# Mutating a nanobody against ribosomal silencing factor RsfS

The target is RsfS from Pseudomonadota, a protein that binds the large ribosomal subunit and hinders its joining with the small one. The site spans a β-sheet face, neighbouring loops and a helical stretch near the C-terminus.

Target sequence: MSFVSEAENPLVLPANLSPAEVLAAVVKALEDKKAVDVVTLDLAGRTPLADFMVIATGNSDRQVKALADAVEEATRDMGIKGMRPEGLTTCHWVLMDLGDVIVHLFLPEARQFYNLEKLWTAPASEAFEADQ

Starting nanobody: QVQLVESGGGLVQAGGSLRLSCAASGRLKLILVIGWFRQAPGKERESVAAIDWWVGNTHYADSVKGRFTISRDNSKNTVYLQMNSLKPEDTAVYYCAAGVPRPDSGPPLKVYWGQGTQVTVSS

Structure prediction before any mutation:
Amino acid sequence: MSFVSEAENPLVLPANLSPAEVLAAVVKALEDKKAVDVVTLDLAGRTPLADFMVIATGNSDRQVKALADAVEEATRDMGIKGMRPEGLTTCHWVLMDLGDVIVHLFLPEARQFYNLEKLWTAPASEAFEADQ
Amino acid sequence: QVQLVESGGGLVQAGGSLRLSCAASGRLKLILVIGWFRQAPGKERESVAAIDWWVGNTHYADSVKGRFTISRDNSKNTVYLQMNSLKPEDTAVYYCAAGVPRPDSGPPLKVYWGQGTQVTVSS
Repeated sequence: MSFVSEAENPLVLPANLSPAEVLAAVVKALEDKKAVDVVTLDLAGRTPLADFMVIATGNSDRQVKALADAVEEATRDMGIKGMRPEGLTTCHWVLMDLGDVIVHLFLPEARQFYNLEKLWTAPASEAFEADQ
Repeated sequence: QVQLVESGGGLVQAGGSLRLSCAASGRLKLILVIGWFRQAPGKERESVAAIDWWVGNTHYADSVKGRFTISRDNSKNTVYLQMNSLKPEDTAVYYCAAGVPRPDSGPPLKVYWGQGTQVTVSS
């Protein structure tokens, strides 16, 4: 059985770096840049996919960009390499996969719009048609 | 990026039960929500139940509340739909769907669909 990775530049984590240390650096970076409604979720024992999820809001696309840059800088300073943020073009929703820590950064409207409960109250075929 | 495979459909008498499974593979960290949809002949596809991929909050269509339960096996990347007290009007092709973000193009979510599994409930 083999593991297949999608990433062309795979994430590299230093061997001596714990998920809790990464989480602390991420939260500090977000707080230093005045992120709004920072939420951390402990996923240990719930999924093998990550240990922590961090969700935060920036009040403008510029603040979301600054939050993403701060997280990227803080984690690069810890020796994490190969992390590639998704969503920087618009900064409405930025996803940062740090291996054991997953970071979601939102504008307020995007955070409210992607309320997963509301996605399932719309007609499914209209809401979920694939964009090819 | 995400692949979904359904199983567990079949023929069952009214009042009976079935459990559907949806196995997810690929870029699992992108998934935000997995849900079940169904489509009966001549009708539009409709949502049945959904589960938040990370946190596990659930949502149900009114027509199935109290009879169907959606759940996730944390160890297998598999979502289940337990269908109890089945009625002939539950007869449909059931589809699993996964919603994945489109960070750079905005809403709506990109949706990956499974192949569908037939559920037939006889009188």

Numbering is sequential along each chain, with no antibody scheme. All structures and outcomes here come from computation; none has been measured. Each mutant is built on and compared with the incumbent, the best design so far.

## p.Arg27Tyr/p.Leu32Ile/p.Asp104Asn

Computed binding goes down with these mutations, the first two in CDR1 and the third in CDR3. Arg27 forms salt bridges to target Glu6 and Glu86, which tyrosine trades for a hydrogen bond to target Asp97. Ile32 gives up the leucine's contact with target Trp93 and Leu116. Asn104 loses the aspartate's hydrogen bond to the backbone of target Thr89. Any of these losses could be responsible.

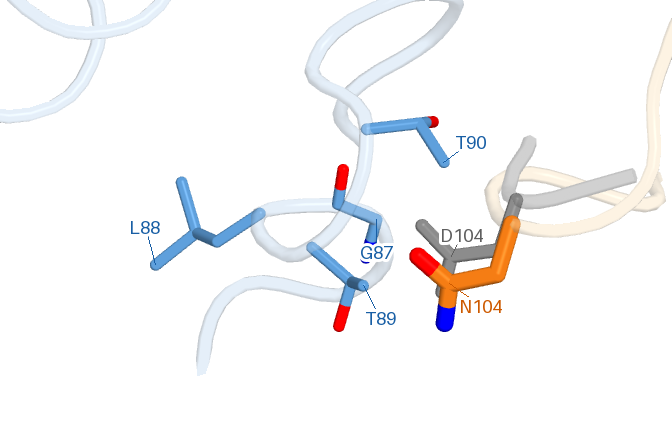
The p.Asp104Asn site beside target Gly87, Leu88, Thr89 and Thr90, with the old side chain gray, the new one orange and target residues blue. These views use one predicted model apiece and draw its polar contacts as dashes; the text counts only contacts that most of the models share.

## p.Lys29Arg/p.Leu32Phe/p.Ile34Met

This CDR1 mutant is a poorer predicted binder. Arg29 keeps the lysine's salt bridge to target Asp97 but not its hydrogen bond to the backbone of target Gly99. Phe32 adds target His104 and Leu119 to the leucine's contacts, and Met34 grazes target Phe128, where isoleucine had no lasting partner. Binder Asp104 also lets go of target Thr89. The added hydrophobic contact seemingly fails to offset the lost hydrogen bonds.

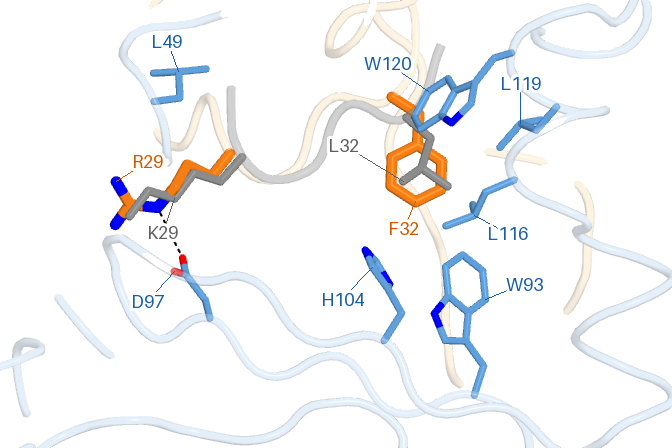
The p.Lys29Arg/p.Leu32Phe sites with target Leu49, Trp93, Asp97, His104, Leu116 and Leu119.

## p.Pro107Arg

This CDR3 mutation is predicted to be tolerated, with no real gain, and is not kept. Proline rests against target Phe113 and Tyr114, whereas arginine only brushes them and target Asp131, forming no salt bridge. Contact with target Trp93 passes from binder Leu109 to Pro103, so the loop may compensate by resettling.

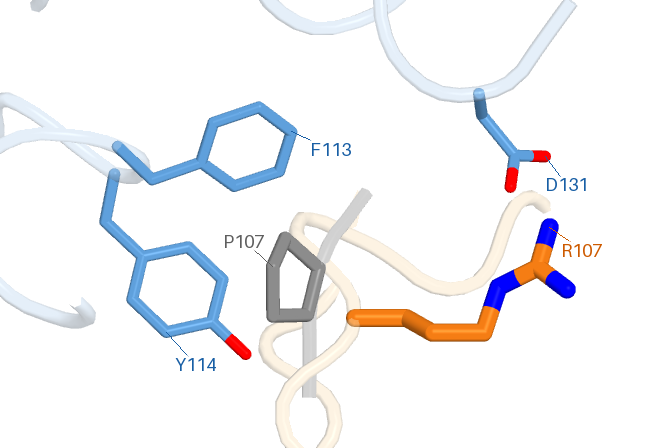
The p.Pro107Arg site with target Phe113, Tyr114 and Asp131.

## p.Gly99Leu

Predicted affinity is higher with leucine at this CDR3 position, and the mutant becomes the incumbent. Glycine, lacking a side chain, hardly reaches target Phe128; leucine lies against both it and Ala124, probably covering exposed hydrophobic surface. Binder Arg72 and Asp104 also gain hydrogen bonds to the backbones of target Arg46 and Gly87, respectively, while binder Pro107 leaves target Tyr114.

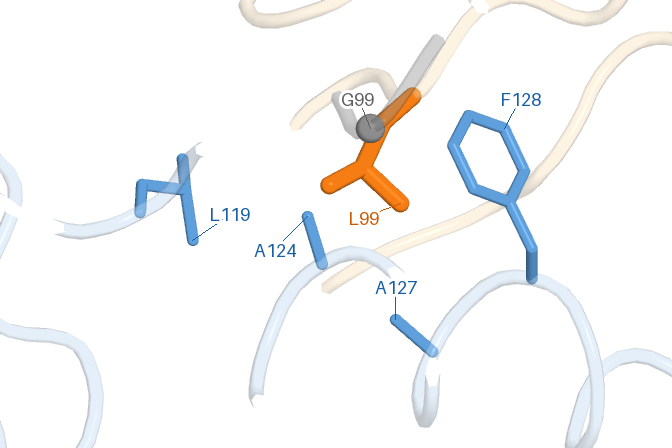
The p.Gly99Leu site with target Leu119, Ala124, Ala127 and Phe128.

## p.Pro103Ala

Computed binding goes down sharply with this CDR3 mutation. The proline ring sits against target Trp93, while alanine only skims that area. Next door, binder Asp104 loses its hydrogen bonds to the backbones of target Gly87 and Thr89. Proline restricts backbone rotation, so I infer that it both covers the tryptophan and positions the aspartate.

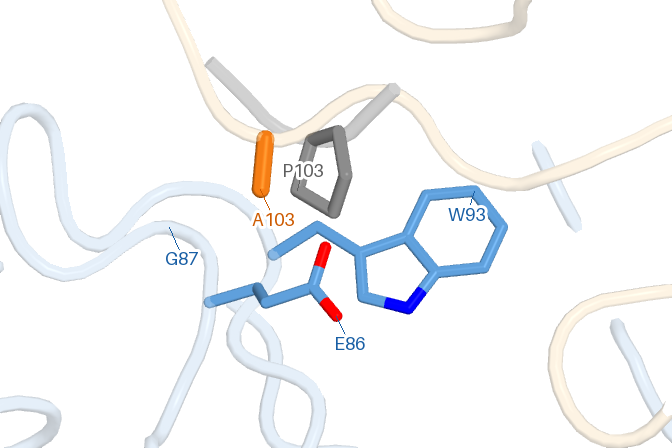
The p.Pro103Ala site with target Glu86, Gly87 and Trp93.

## p.Leu30Arg/p.Val55Ile/p.Val111Thr

Together these mutations are predicted to improve binding, and all are carried forward. In CDR1, Leu30 is only loosely near target Glu86 and Leu95; arginine lies against both and forms salt bridges to target Glu86 and Asp97, a natural fit for an acidic patch. In CDR2, Val55 touches target Arg46, whereas Ile55 hydrogen-bonds to it through the backbone and reaches target Leu41 and Trp120. In CDR3, Thr111 keeps the valine's contact with target Phe128 and turns a contact with target Asp131 into a backbone hydrogen bond. The credit cannot be divided among them.

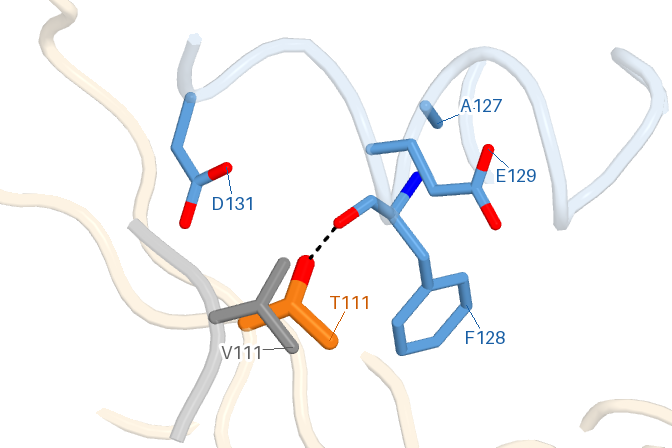
The p.Val111Thr site with target Ala127, Phe128, Glu129 and Asp131.

## p.Pro103Arg

Arginine at this CDR3 position is predicted to be damaging. It retains the proline's contact with target Glu86, without making a salt bridge, and loses target Trp93. Binder Asp104 again drops its hydrogen bonds to the backbones of target Gly87 and Thr89. A long, flexible side chain apparently cannot stand in for the ring.

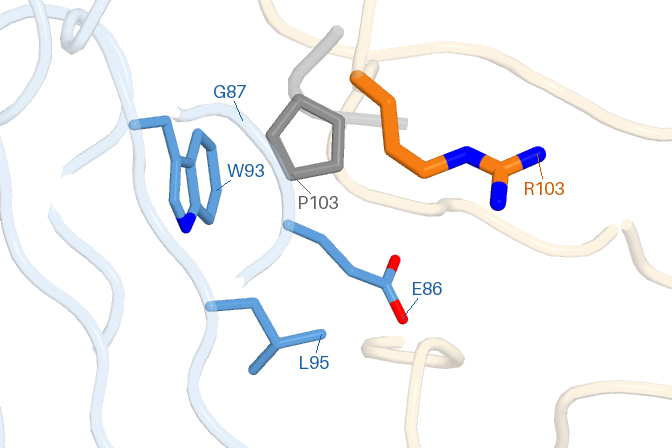
The p.Pro103Arg site with target Glu86, Gly87, Trp93 and Leu95.

## p.Lys110Ile

Predicted affinity is essentially unchanged by this CDR3 mutation, and the incumbent stays. Lysine has only a glancing contact with target Asp131, and isoleucine has no consistent partner. Binder Asp104 gains a hydrogen bond to target Thr90, while binder Pro107 leaves target Asp131. The lysine's charge seems to contribute little.

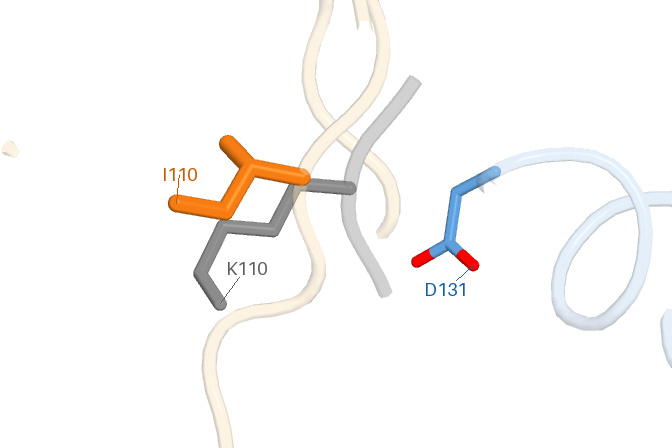
The p.Lys110Ile site beside target Asp131.

## p.Pro103Ser

The serine mutant in CDR3 is a much poorer predicted binder. Proline's contacts with target Glu86 and Trp93 vanish, as do the hydrogen bonds from binder Asp104 and Asn74 to the backbones of target Gly87 and Arg46, respectively. Scattered new contacts elsewhere do not compensate. Alanine, arginine and serine all weaken the Trp93 contact and break the Gly87 bond, supporting a structural role for proline.

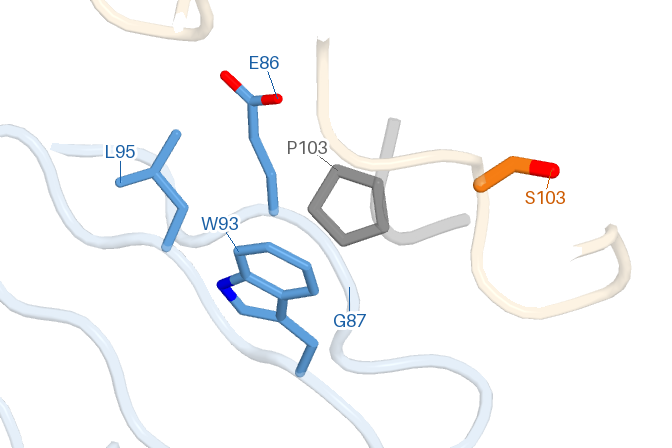
The p.Pro103Ser site with target Glu86, Gly87, Trp93 and Leu95.

## p.Asp52Asn

Computed binding holds about level with this CDR2 mutation, which is not adopted. Aspartate touches and hydrogen-bonds to target Trp120; the neutral amide makes no lasting contact, and binder Asn57 also leaves that tryptophan. The contacts do not explain why this costs so little.

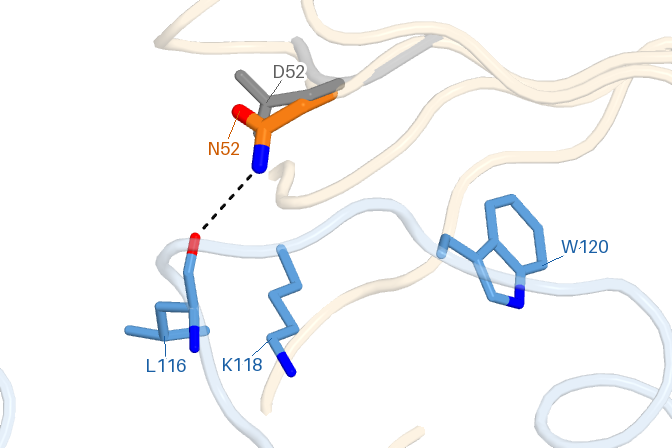
The p.Asp52Asn site with target Leu116, Lys118 and Trp120.

## p.Leu99Asp

This CDR3 mutation is predicted to impair binding. In the incumbent, leucine nestles against target Leu119, Ala127 and Phe128. Aspartate holds none of them, and binder Thr111 loses target Phe128 too. A carboxylate is costly to strip of water against such a surface, which, with the glycine result, suggests that the position needs nonpolar bulk.

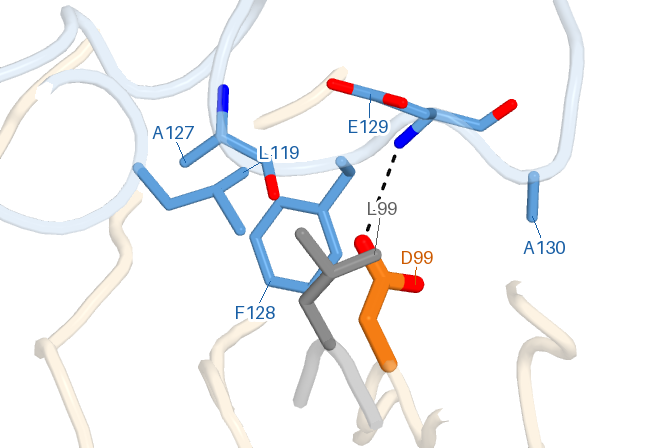
The p.Leu99Asp site with target Leu119, Ala127, Phe128, Glu129 and Ala130.

## p.His59Val

Valine at this CDR2 position is predicted to be neutral, so histidine stays. The histidine leans on target Trp120, and the smaller valine meets target Pro123 instead. One modest contact plausibly substitutes for the other.

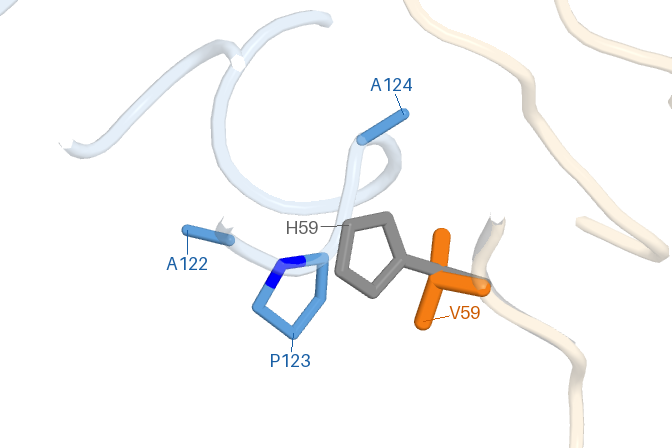
The p.His59Val site with target Ala122, Pro123 and Ala124, the old binder laid onto the new pose.

## p.Trp54Tyr/p.His59Trp/p.Asp104Thr

Predicted affinity is far lower for this mutant of CDR2 and CDR3. Tyr54 preserves the tryptophan's contacts with target Leu43, Thr47, Leu49 and Met53 and adds target Ile102. Trp59, like the valine before it, exchanges target Trp120 for Pro123. Thr104 abandons the aspartate's hydrogen bonds to the backbones of target Gly87, Leu88 and Thr89 and to the Thr89 side chain, merely grazing target Thr90. A carboxylate suits such a cluster of donors, so its removal is my main suspect, though it is not tested alone.

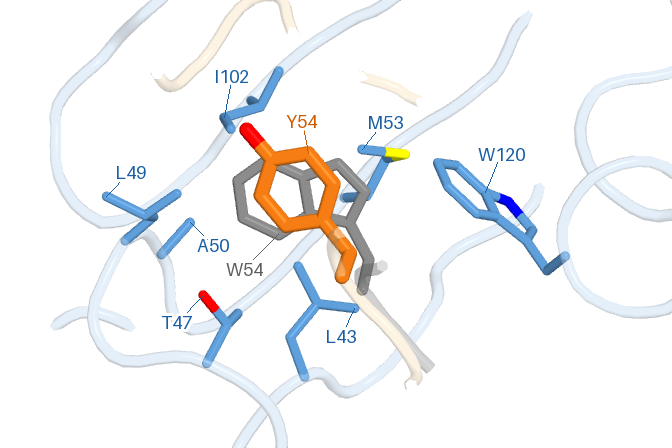
The p.Trp54Tyr site with target Leu43, Thr47, Leu49, Met53, Ile102 and Trp120.

## p.Lys29Ile

Computed binding goes down with isoleucine at this CDR1 position. Lysine runs along target Leu49, pairs with target Asp97 and hydrogen-bonds to the backbone of target Gly99. Isoleucine still touches that aspartate but can make neither polar interaction, and it loses Leu49. Both reach and a charged tip appear to matter.

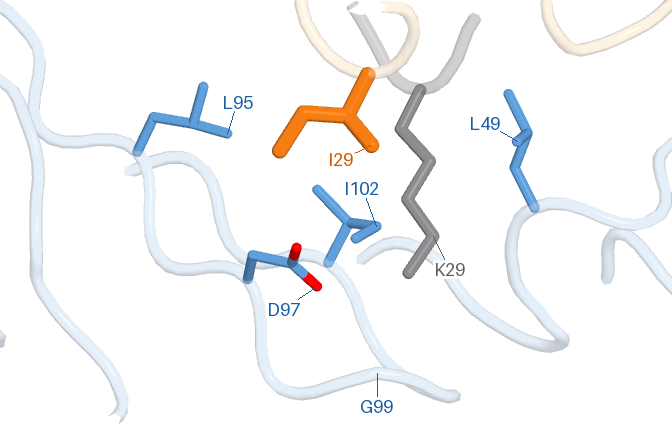
The p.Lys29Ile site with target Leu49, Leu95, Asp97, Gly99 and Ile102.

## p.Ala50Leu

This CDR2 mutation is predicted to be advantageous and joins the incumbent. Alanine has no persistent partner, while leucine reaches target Pro123, Ala124, Ser125 and Phe128. Binder Val33 also picks up target Pro123, and binder Asn57 moves from target Trp120 to Thr121. As at binder position 99, a larger hydrophobic side chain probably fills space against the target's C-terminal segment.

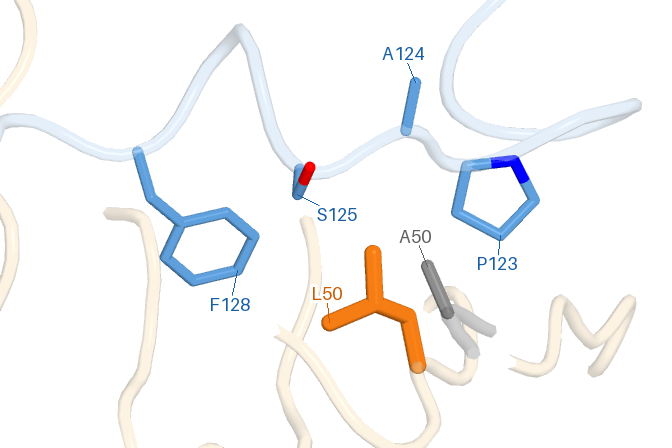
The p.Ala50Leu site with target Pro123, Ala124, Ser125 and Phe128.

## p.Lys29Arg/p.Leu99Ile/p.Leu109Asn

These mutations in CDR1 and CDR3 give a poorer predicted binder. Arg29 keeps the salt bridge to target Asp97 and hydrogen-bonds to the backbones of target Leu49 and Gly99, but loses the lysine's nonpolar contact with target Leu49 and Ile102. Ile99 leaves target Phe128 and scarcely meets Ala127. Polar Asn109 only brushes target Trp93 and Tyr114, which leucine covers. The pose shifts, and binder Arg30 loses its salt bridge to target Asp97. Thinner hydrophobic contact is a plausible cause, but no single mutation can be blamed.

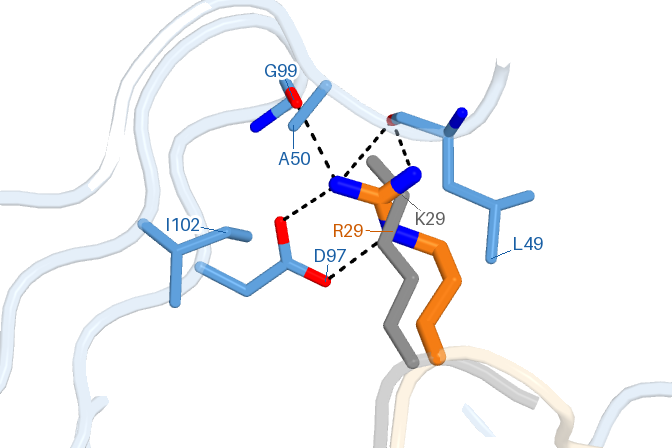
The p.Lys29Arg site with target Leu49, Ala50, Asp97, Gly99 and Ile102.

## p.Pro108Tyr

Computed binding goes up with this CDR3 mutation, and it is kept. Proline lies against target Trp93 and Tyr114, yet tyrosine makes only faint contact with Tyr114. Binder Asp104 gains contact with target Glu86 and loses its hydrogen bond to the backbone of target Thr89. These contacts do not account for the gain; removing the proline may let the loop settle differently.

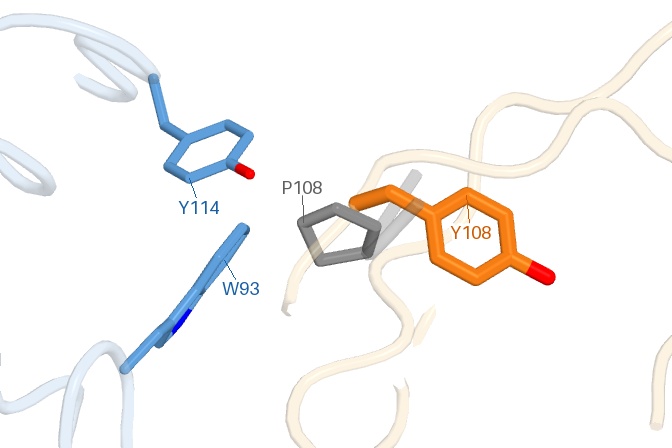
The p.Pro108Tyr site with target Trp93 and Tyr114.

## The resulting design

The best design overall carries p.Leu30Arg/p.Ala50Leu/p.Val55Ile/p.Gly99Leu/p.Pro108Tyr/p.Val111Thr. It is a far better predicted binder than the starting nanobody, and its interface is modelled with confidence.

Final nanobody: QVQLVESGGGLVQAGGSLRLSCAASGRLKRILVIGWFRQAPGKERESVALIDWWIGNTHYADSVKGRFTISRDNSKNTVYLQMNSLKPEDTAVYYCAALVPRPDSGPYLKTYWGQGTQVTVSS

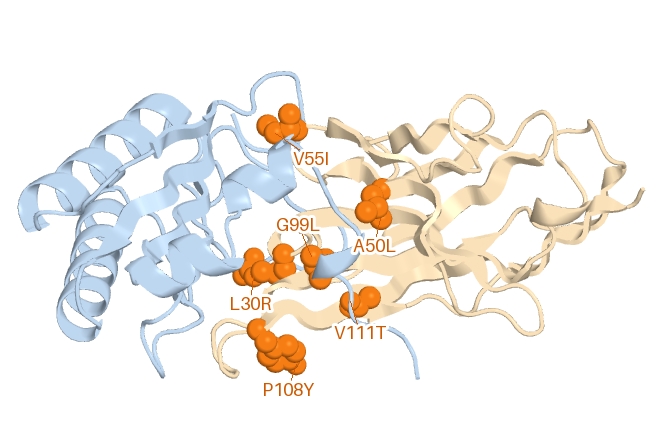
The whole final complex, target pale blue and binder pale orange, with side chains that differ from the start as orange spheres.

## What RsfS wants from a binder

The predictions favor hydrophobic side chains against the target segment from Pro123 to Phe128. Leucines at binder positions 50 and 99 each help on their own, while aspartate at 99 hurts.

At the acidic patch of target Glu86 and Asp97, they favor long, positive side chains in CDR1. Binder Lys29 has direct support; the evidence for Arg27 and Arg30 comes only from combined mutations.

In CDR3, they favor Pro103 against target Trp93, Tyr108 for reasons that remain unclear, and probably Asp104 facing the target's Gly87 to Thr89 loop. Binder Leu109 covers target Trp93 and Tyr114, and binder Trp54 and Ile55 cover the nonpolar surface around target Leu41, Leu49 and Trp120, though none is tested in isolation.

Binder positions 52, 59, 107 and 110 each tolerate the one substitution tried there alone. The changes to avoid, by these predictions, are replacing Pro103, removing the charge at 29 and putting an acidic side chain at 99.